# Mutating a nanobody against a Bacteroidales DUF4843 domain-containing protein

Target, a DUF4843 domain-containing protein from Bacteroidales: MKKMTIILSFLTCVLLSSTCEKDKDKHDLIMFTNNSSELIYVRGSWEYPDTAINFSNPALAGDFYKVAANTSDDPLRLQDTYEGRFEQFEKVMVFVFDAQVLETTPWDTVKAKYLVLKRYDLSLQDLESMNWTITYP

Starting nanobody (both chains are numbered sequentially): EVQLVESGGGLVQPGGSLRLSCAASGYINSDYIMGWYRQAPGKGREFVAAIDFIDRTSYADSVKGRFTISRDNSKNTVYLQMNSLRAEDTAVYYCAADHAWRRGSLYWGQGTQVTVSS

A model of the two together, with the target as the first chain:
């Protein structure tokens, strides 16, 4: 961004809309990069510190939670902002599941045996330091 | 608590169209994913289509290009437009609501029968 834009942003956003600057400073998604060779499912939860799998099977929601091998996607998009959610919640948890396991194993077994490839427990500061991008593995 | 009521099922000839409706009673906040599922006799329940809180859609491969999910938030209602119907689309169609982020519940409607027969 140029110096003229920065100066205009200070004046214009103060006068016209804080949502212009807040939109640039606010985040409605976490980009998820799957650097593995496997199809995975990625689902978030605000139940921290309760680390149990308390949500429904991600494989039941079509493609919304899928992240293909060697690609990036946004399975963690919000209608509002993460900054707003962090006013109420300490951390967001991000669960990674192997797609073949999720598609072939009874959900109750997945939950009981905790068949999670990885879980991230992320604060707002964590996300800021990660540039709002999770890179799996 | 969410209650879901499907309507619009019926008997239709192959190549025909039907529009299913799912009226939700109770509060559906912006974190719910709404979906359609179907179950043919002797088979398990299978995913058909889903729509999230920012109107992104996902479809089973078997219905892509023929079915369209949509919603009207002012009526708290989700629709499934089914075109170019085939005999293999014969099933009980269920509406579902799922909270995308928190424990809550996966809510199911009672189902509506769709029969595609010549």
């Amino acid at each position: 961004m140029k110096k003229m834009t920065i100066i205009l942003s200070f004046l214009t956003c103060v006068l016209l809309s804080s949502t212009c600057e807040k939109d640039k400073d606010k985040h409605d998604l976490i980009m998820f990069t799957n650097n593995s060779s496997e199809l995975i499912y990625v689902r978030g939860s605000w139940e921290y510190p309760d680390t149990a799998i308390n949500f429904s099977n991600p494989a039941l929601a079509g493609d919304f939670y899928k992240v293909a091998a060697n690609t990036s996607d946004d399975p963690l998009r919000l209608q509002d902002t993460y900054e707003g959610r962090f006013e109420q919640f300490e951390k967001v948890m991000v669960f990674v599941f192997d797609a073949q396991v999720l598609e072939t194993t009874p959900w109750d077994t997945v939950k009981a045996k905790y068949l999670v490839l990885k879980r991230y427990d992320l604060s707002l500061q964590d996300l800021e330091s990660m540039n709002w991008t999770i890179t799996y593995p | 608590e969410v209650q879901l009521v499907e309507s619009g099922g019926g008997l239709v000839q192959p190549g025909g169209s039907l529009r299913l409706s799912c009226a939700a009673s109770g509060y559906i906040n912006s974190d719910y994913i709404m979906g359609w599922y179907r179950q043919a006799p002797g088979k398990g329940r299978e995913f058909v289509a889903a729509i999230d809180f920012i109107d992104r859609t996902s479809y089973a491969d078997s219905v892509k290009g023929r079915f369209t999910i949509s919603r009207d938030n002012s009526k708290n209602t989700v629709y499934l437009q089914m075109n170019s119907l085939r005999a293999e689309d014969t099933a009980v169609y269920y509406c579902a609501a799922d909270h995308a982020w928190r424990r809550g519940s996966l809510y199911w409607g009672q189902g509506t029968q769709v029969t595609v027969s010549s």

All structures and binding outcomes here are computed predictions, with no experimental measurements behind them.

## 1. Ser58Trp and Trp101Met

The Ser58Trp/Trp101Met mutant is classified as affinity-reducing in the prediction, so the starting design remains the current lead. In the binder's CDR2, Ser58 hydrogen-bonds to the backbone of target Asp63. Tryptophan lies against target Asp63 and Phe64 but loses that bond.

In CDR3, Trp101 fills a largely hydrophobic site formed by target Gly44, Ser45, Trp46, Leu76, Leu78 and Tyr82. Methionine keeps only Gly44 and Trp46, adding a backbone hydrogen bond to the latter. Poorer filling of this site is a plausible cause, although the two mutations are not tested separately.

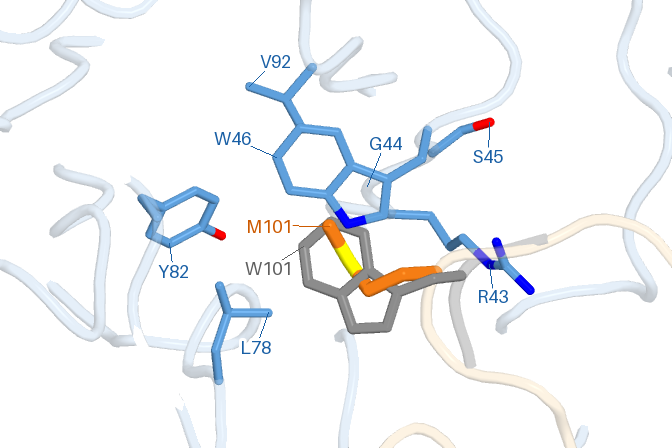
Trp101Met beside target Gly44, Ser45, Trp46, Leu78 and Tyr82, with the old side chain in gray, the new one in orange and target residues in blue. Dashes in these pictures mark polar contacts in a single prediction; the discussion ignores those that don't recur across predictions.

## 2. Ile33Thr and Arg102Tyr

With Ile33Thr and Arg102Tyr introduced, predicted affinity holds steady, and neither is kept. In CDR1, Ile33 rests on target Phe64 and Tyr65, whereas the smaller, more polar threonine reaches only Phe64. In CDR3, Arg102 merely grazes target Glu47, while tyrosine packs against target Trp46 and Phe89 and hydrogen-bonds to Arg85. The loss at one site may offset the gain at the other.

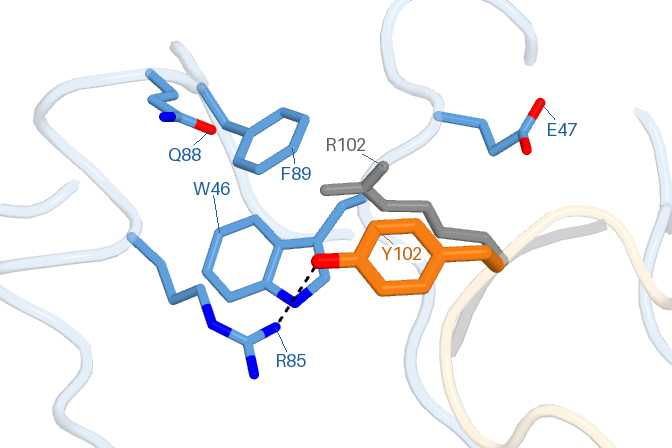
Arg102Tyr with target Trp46, Glu47, Arg85 and Phe89.

## 3. Asp31Trp and Trp101Tyr

The computed binding call for Asp31Trp with Trp101Tyr is no change, and the current lead stays. Replacing Asp31 in CDR1 removes a salt bridge to target Arg85, and the tryptophan only brushes target Gln79. Binder Tyr101 retains packing with target Trp46 and Leu78 but covers less of the site than tryptophan. A smaller aromatic ring may be adequate here, though the contacts do not explain why these losses cost so little.

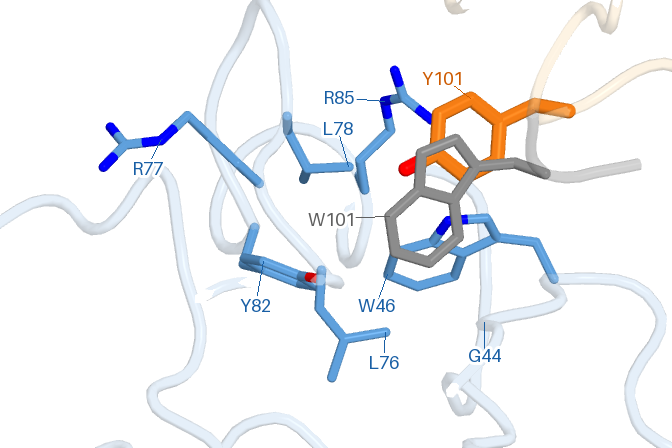
Trp101Tyr with target Gly44, Trp46, Leu76, Leu78 and Tyr82.

## 4. Arg102Gly

The Arg102Gly mutant is expected to bind the target more tightly than the current lead, and it replaces that design. Arginine makes only marginal contact with target Glu47, and glycine is similarly loose against target Arg43, Asn54 and Phe55. The neighboring binder residue, Trp101, now also reaches target Val92. A small resettling of CDR3 may be responsible, but the contacts at position 102 itself do not account for the gain.

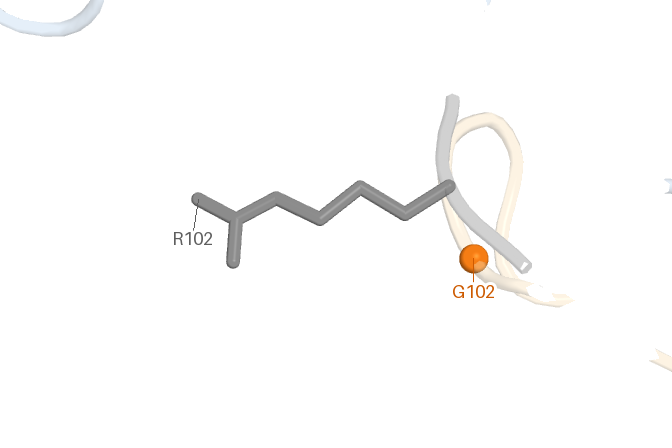
Arg102Gly, with the old binder overlaid on the new pose and no target residue near enough to be drawn.

## 5. Ile54Val

The Ile54Val mutant is predicted to be affinity-neutral and is not carried forward. Ile54 in CDR2 leans on target Arg77, and valine, one carbon smaller, scarcely reaches it. Close packing at this spot appears to contribute little.

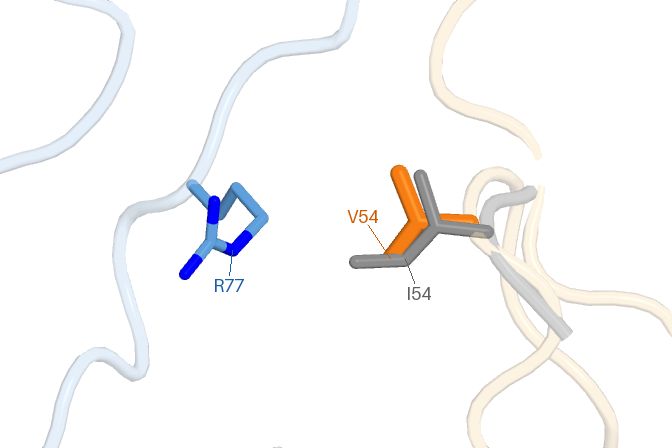
Ile54Val beside target Arg77.

## 6. Ser30Gly and Ile54Val

With Ser30Gly and Ile54Val introduced, modelled affinity stays level, and the current lead is unchanged. Ser30 in CDR1 is only in light contact with target Gln79 in this model, and glycine forms a backbone hydrogen bond to it. Binder Val54 this time preserves the packing against target Arg77, while binder Asp31 moves near the like-charged target Asp80. The differing contacts of the same valine suggest that this part of the interface is loosely set.

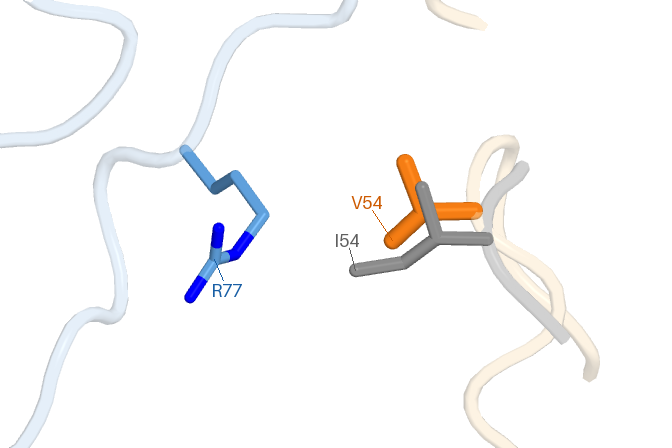
Ile54Val with target Arg77, in the double mutant.

## 7. Ser58Asn and Asp98Leu

The predicted binding call for Ser58Asn with Asp98Leu is a gain, and both join Arg102Gly in the current lead. Binder Asn58 keeps serine's hydrogen bond to the backbone of target Asp63 and extends its packing from Phe64 to Gly62 and Asp63. In CDR3, Asp98 gives up a salt bridge to target Arg43 and a hydrogen bond to target Ser56, and leucine instead packs against the helical target residue Leu60.

New hydrogen bonds also run from the backbone of binder Ala100 to target Tyr65 and from that of binder Trp101 to target Arg43. Nonpolar packing and a better-anchored loop may outweigh the lost charge pair, but neither mutation can be credited alone.

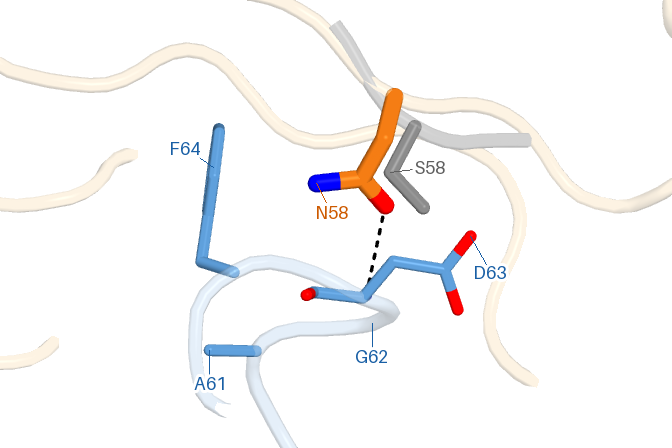
Ser58Asn with target Ala61, Gly62, Asp63 and Phe64.

## 8. Leu106Pro

The Leu106Pro mutant is expected to bind far more tightly than the current lead, and the mutation is adopted. Leu106, late in CDR3, only skims target Ser56 and Leu60, whereas proline sits against Ser56. Binder Phe53 meanwhile loses contact with target Arg77. These changes are modest for so large an effect. Proline restricts backbone rotation, so it may also hold CDR3 in a shape that suits the target.

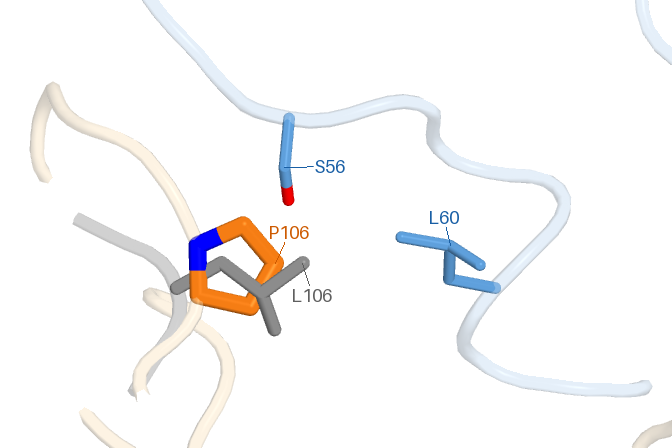
Leu106Pro with target Ser56 and Leu60.

## 9. Phe53Ile

The Phe53Ile mutant is classified as affinity-neutral in the model and is set aside. Phe53 in CDR2 covers target Leu78 and Gln79. Isoleucine keeps the nonpolar contact with Leu78 and meets Gln79 through a backbone hydrogen bond, while binder Arg56 loses its packing with target Phe64 and Arg77. An aromatic ring does not seem necessary at position 53.

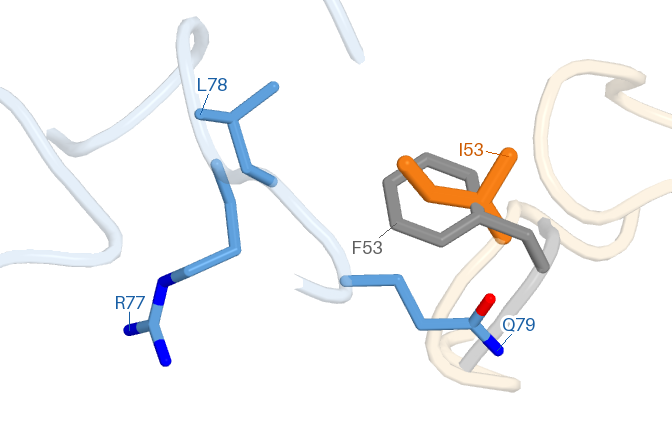
Phe53Ile with target Arg77, Leu78 and Gln79.

## 10. Ser30Leu and Ile54Leu

With Ser30Leu and Ile54Leu introduced, computed affinity is about the same, and neither is retained. In the current lead, binder Ser30 both touches and hydrogen-bonds to target Gln79, and leucine keeps only the packing. Binder Leu54 maintains the contact with target Arg77 and adds one with Gln79. Trading a hydrogen bond for nonpolar contact around this glutamine appears roughly even.

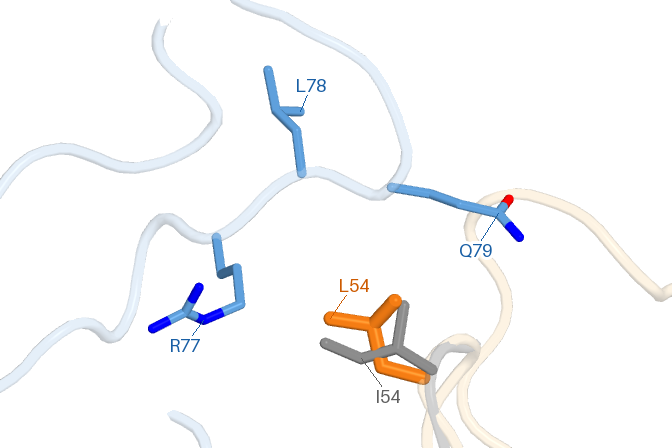
Ile54Leu with target Arg77, Leu78 and Gln79.

## 11. Ser30Asn

The modelled binding call for Ser30Asn is no change, so serine stays. The asparagine reproduces both the hydrogen bond and the packing with target Gln79, as fits an exchange between small polar side chains.

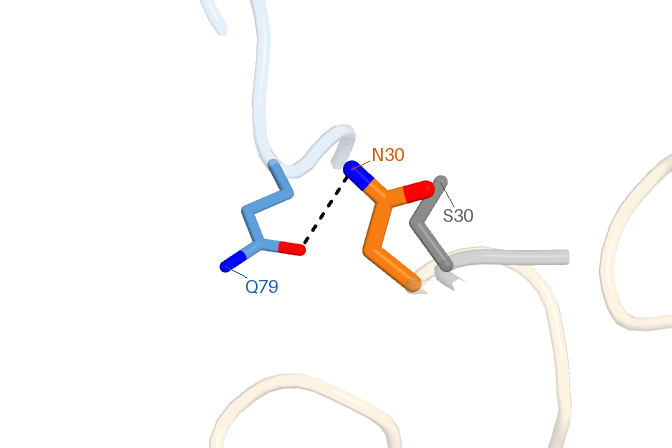
Ser30Asn beside target Gln79.

## 12. Gly102Glu

The Gly102Glu mutant is expected to bind much as the current lead does, and it is not taken forward. Binder Gly102 now hydrogen-bonds to target Arg43 through its backbone, and glutamate keeps this bond without adding a side-chain contact. The position evidently has room for a larger, charged residue.

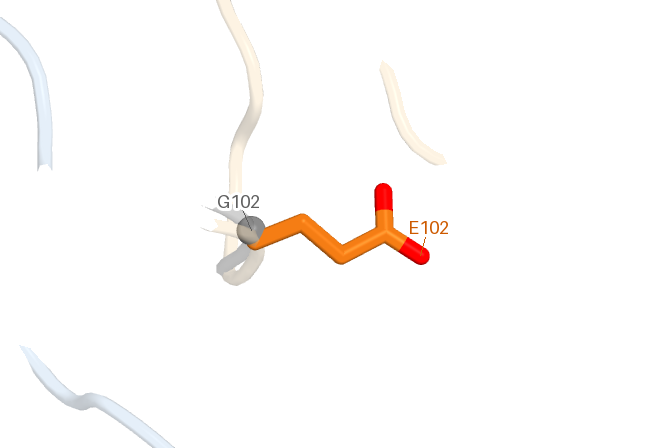
Gly102Glu, with no target residue close enough to be drawn.

## 13. Gly102Arg

The Gly102Arg mutant, which restores the starting residue, is predicted to be affinity-neutral, and glycine stays. Arginine keeps the backbone bond to target Arg43, forms a salt bridge with target Glu47 and packs against Phe89. Binder Trp101 gains a backbone bond to target Trp46 but loses contact with Ser45 and Val92, so the changes may cancel. The advantage of glycine in trial 4 therefore seems to depend on the surrounding sequence, which has since changed.

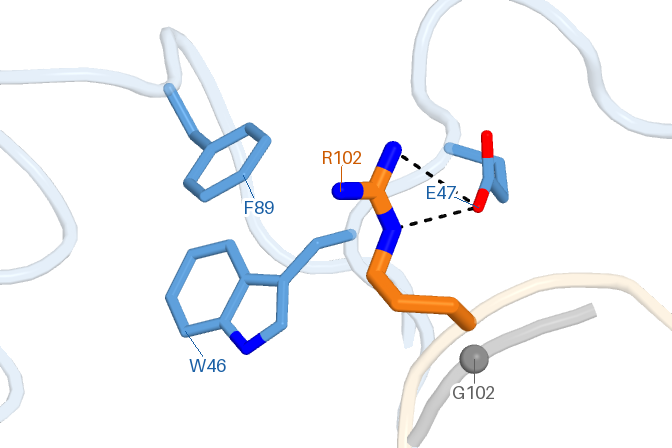
Gly102Arg with target Trp46, Glu47 and Phe89.

## 14. Ala50Lys

With Ala50Lys introduced, predicted affinity falls sharply, and the mutation is dropped. Ala50 in CDR2 lies against target Phe64. Lysine also touches this ring, but binder Arg56 loses its packing with target Phe64 and Arg77, and binder Asn58 loses a hydrogen bond to the backbone of target Ala61. A long, charged side chain probably crowds this nonpolar spot, where it finds no acidic partner.

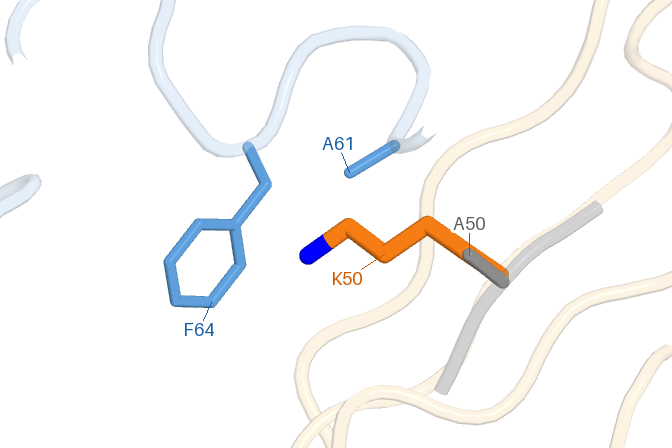
Ala50Lys with target Ala61 and Phe64.

## 15. Ile51Leu and Pro106Leu

The computed binding call for Ile51Leu with Pro106Leu is a large loss, and the current lead stands. Position 51 in CDR2 is only in faint contact with target Phe64 as either residue. Binder Leu106 gives up proline's packing against target Ser56, and binder Phe47, Asn58 and Leu98 all lose contact with target Ala61. Because this mirrors trial 8, removal of the proline is the likelier cause, although Ile51Leu may contribute.

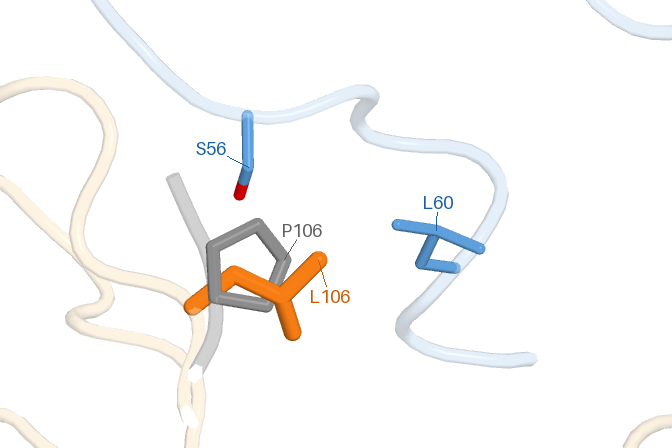
Pro106Leu with target Ser56 and Leu60.

## 16. Ser30Leu and Arg103Asn

The Ser30Leu/Arg103Asn mutant is expected to bind about as well as the current lead, and neither mutation is kept. Binder Leu30 again packs against target Gln79 without serine's hydrogen bond. In CDR3, Asn103 preserves arginine's packing with target Glu47 and Asn54 but loses the salt bridges to target Glu47 and Asp50. These charge pairs seem to add little, perhaps because water competes for them.

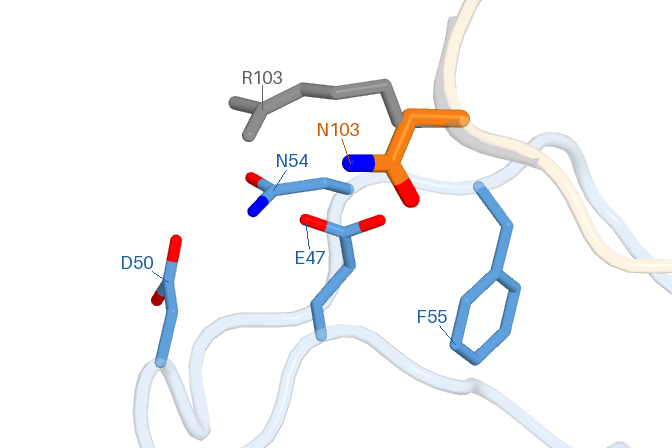
Arg103Asn with target Glu47, Asp50, Asn54 and Phe55.

## Final design and target preferences

The best design is the one from trial 8, carrying Ser58Asn, Asp98Leu, Arg102Gly and Leu106Pro. It is predicted to bind far better than the starting nanobody, and its interface is modelled with confidence.

Final sequence: EVQLVESGGGLVQPGGSLRLSCAASGYINSDYIMGWYRQAPGKGREFVAAIDFIDRTNYADSVKGRFTISRDNSKNTVYLQMNSLRAEDTAVYYCAALHAWGRGSPYWGQGTQVTVSS

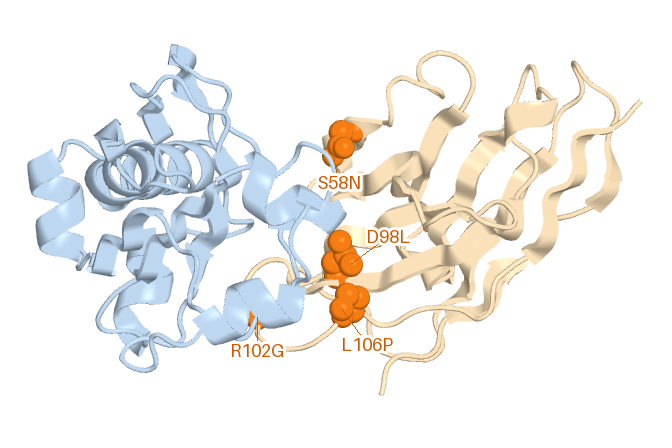
The final complex, with the target in pale blue, the binder in pale orange and side chains that differ from the start as orange spheres.

The predictions favor a CDR3 whose backbone, from His99 to Gly102, hydrogen-bonds to target Arg43, with an aromatic residue at binder position 101 in the site around target Trp46 and Leu78. Tryptophan fills that site most fully. Proline at binder position 106, against target Ser56, is the best-supported single choice.

Along target Leu60 to Tyr65, the predictions favor the binder pair Asn58 and Leu98, which supply backbone-directed hydrogen bonds and nonpolar packing, together with a small residue at position 50 against Phe64. Binder Tyr37 and Phe47 in the framework and Asp52 in CDR2 also contact this stretch but are never varied.

Binder positions 30, 53 and 54 tolerate the substitutions tried, as does 102 in the final background, and the salt bridges from positions 31, 98 and 103 appear dispensable. The predictions argue against lysine at position 50, a return to leucine at 106, and the combination of tryptophan at 58 with methionine at 101.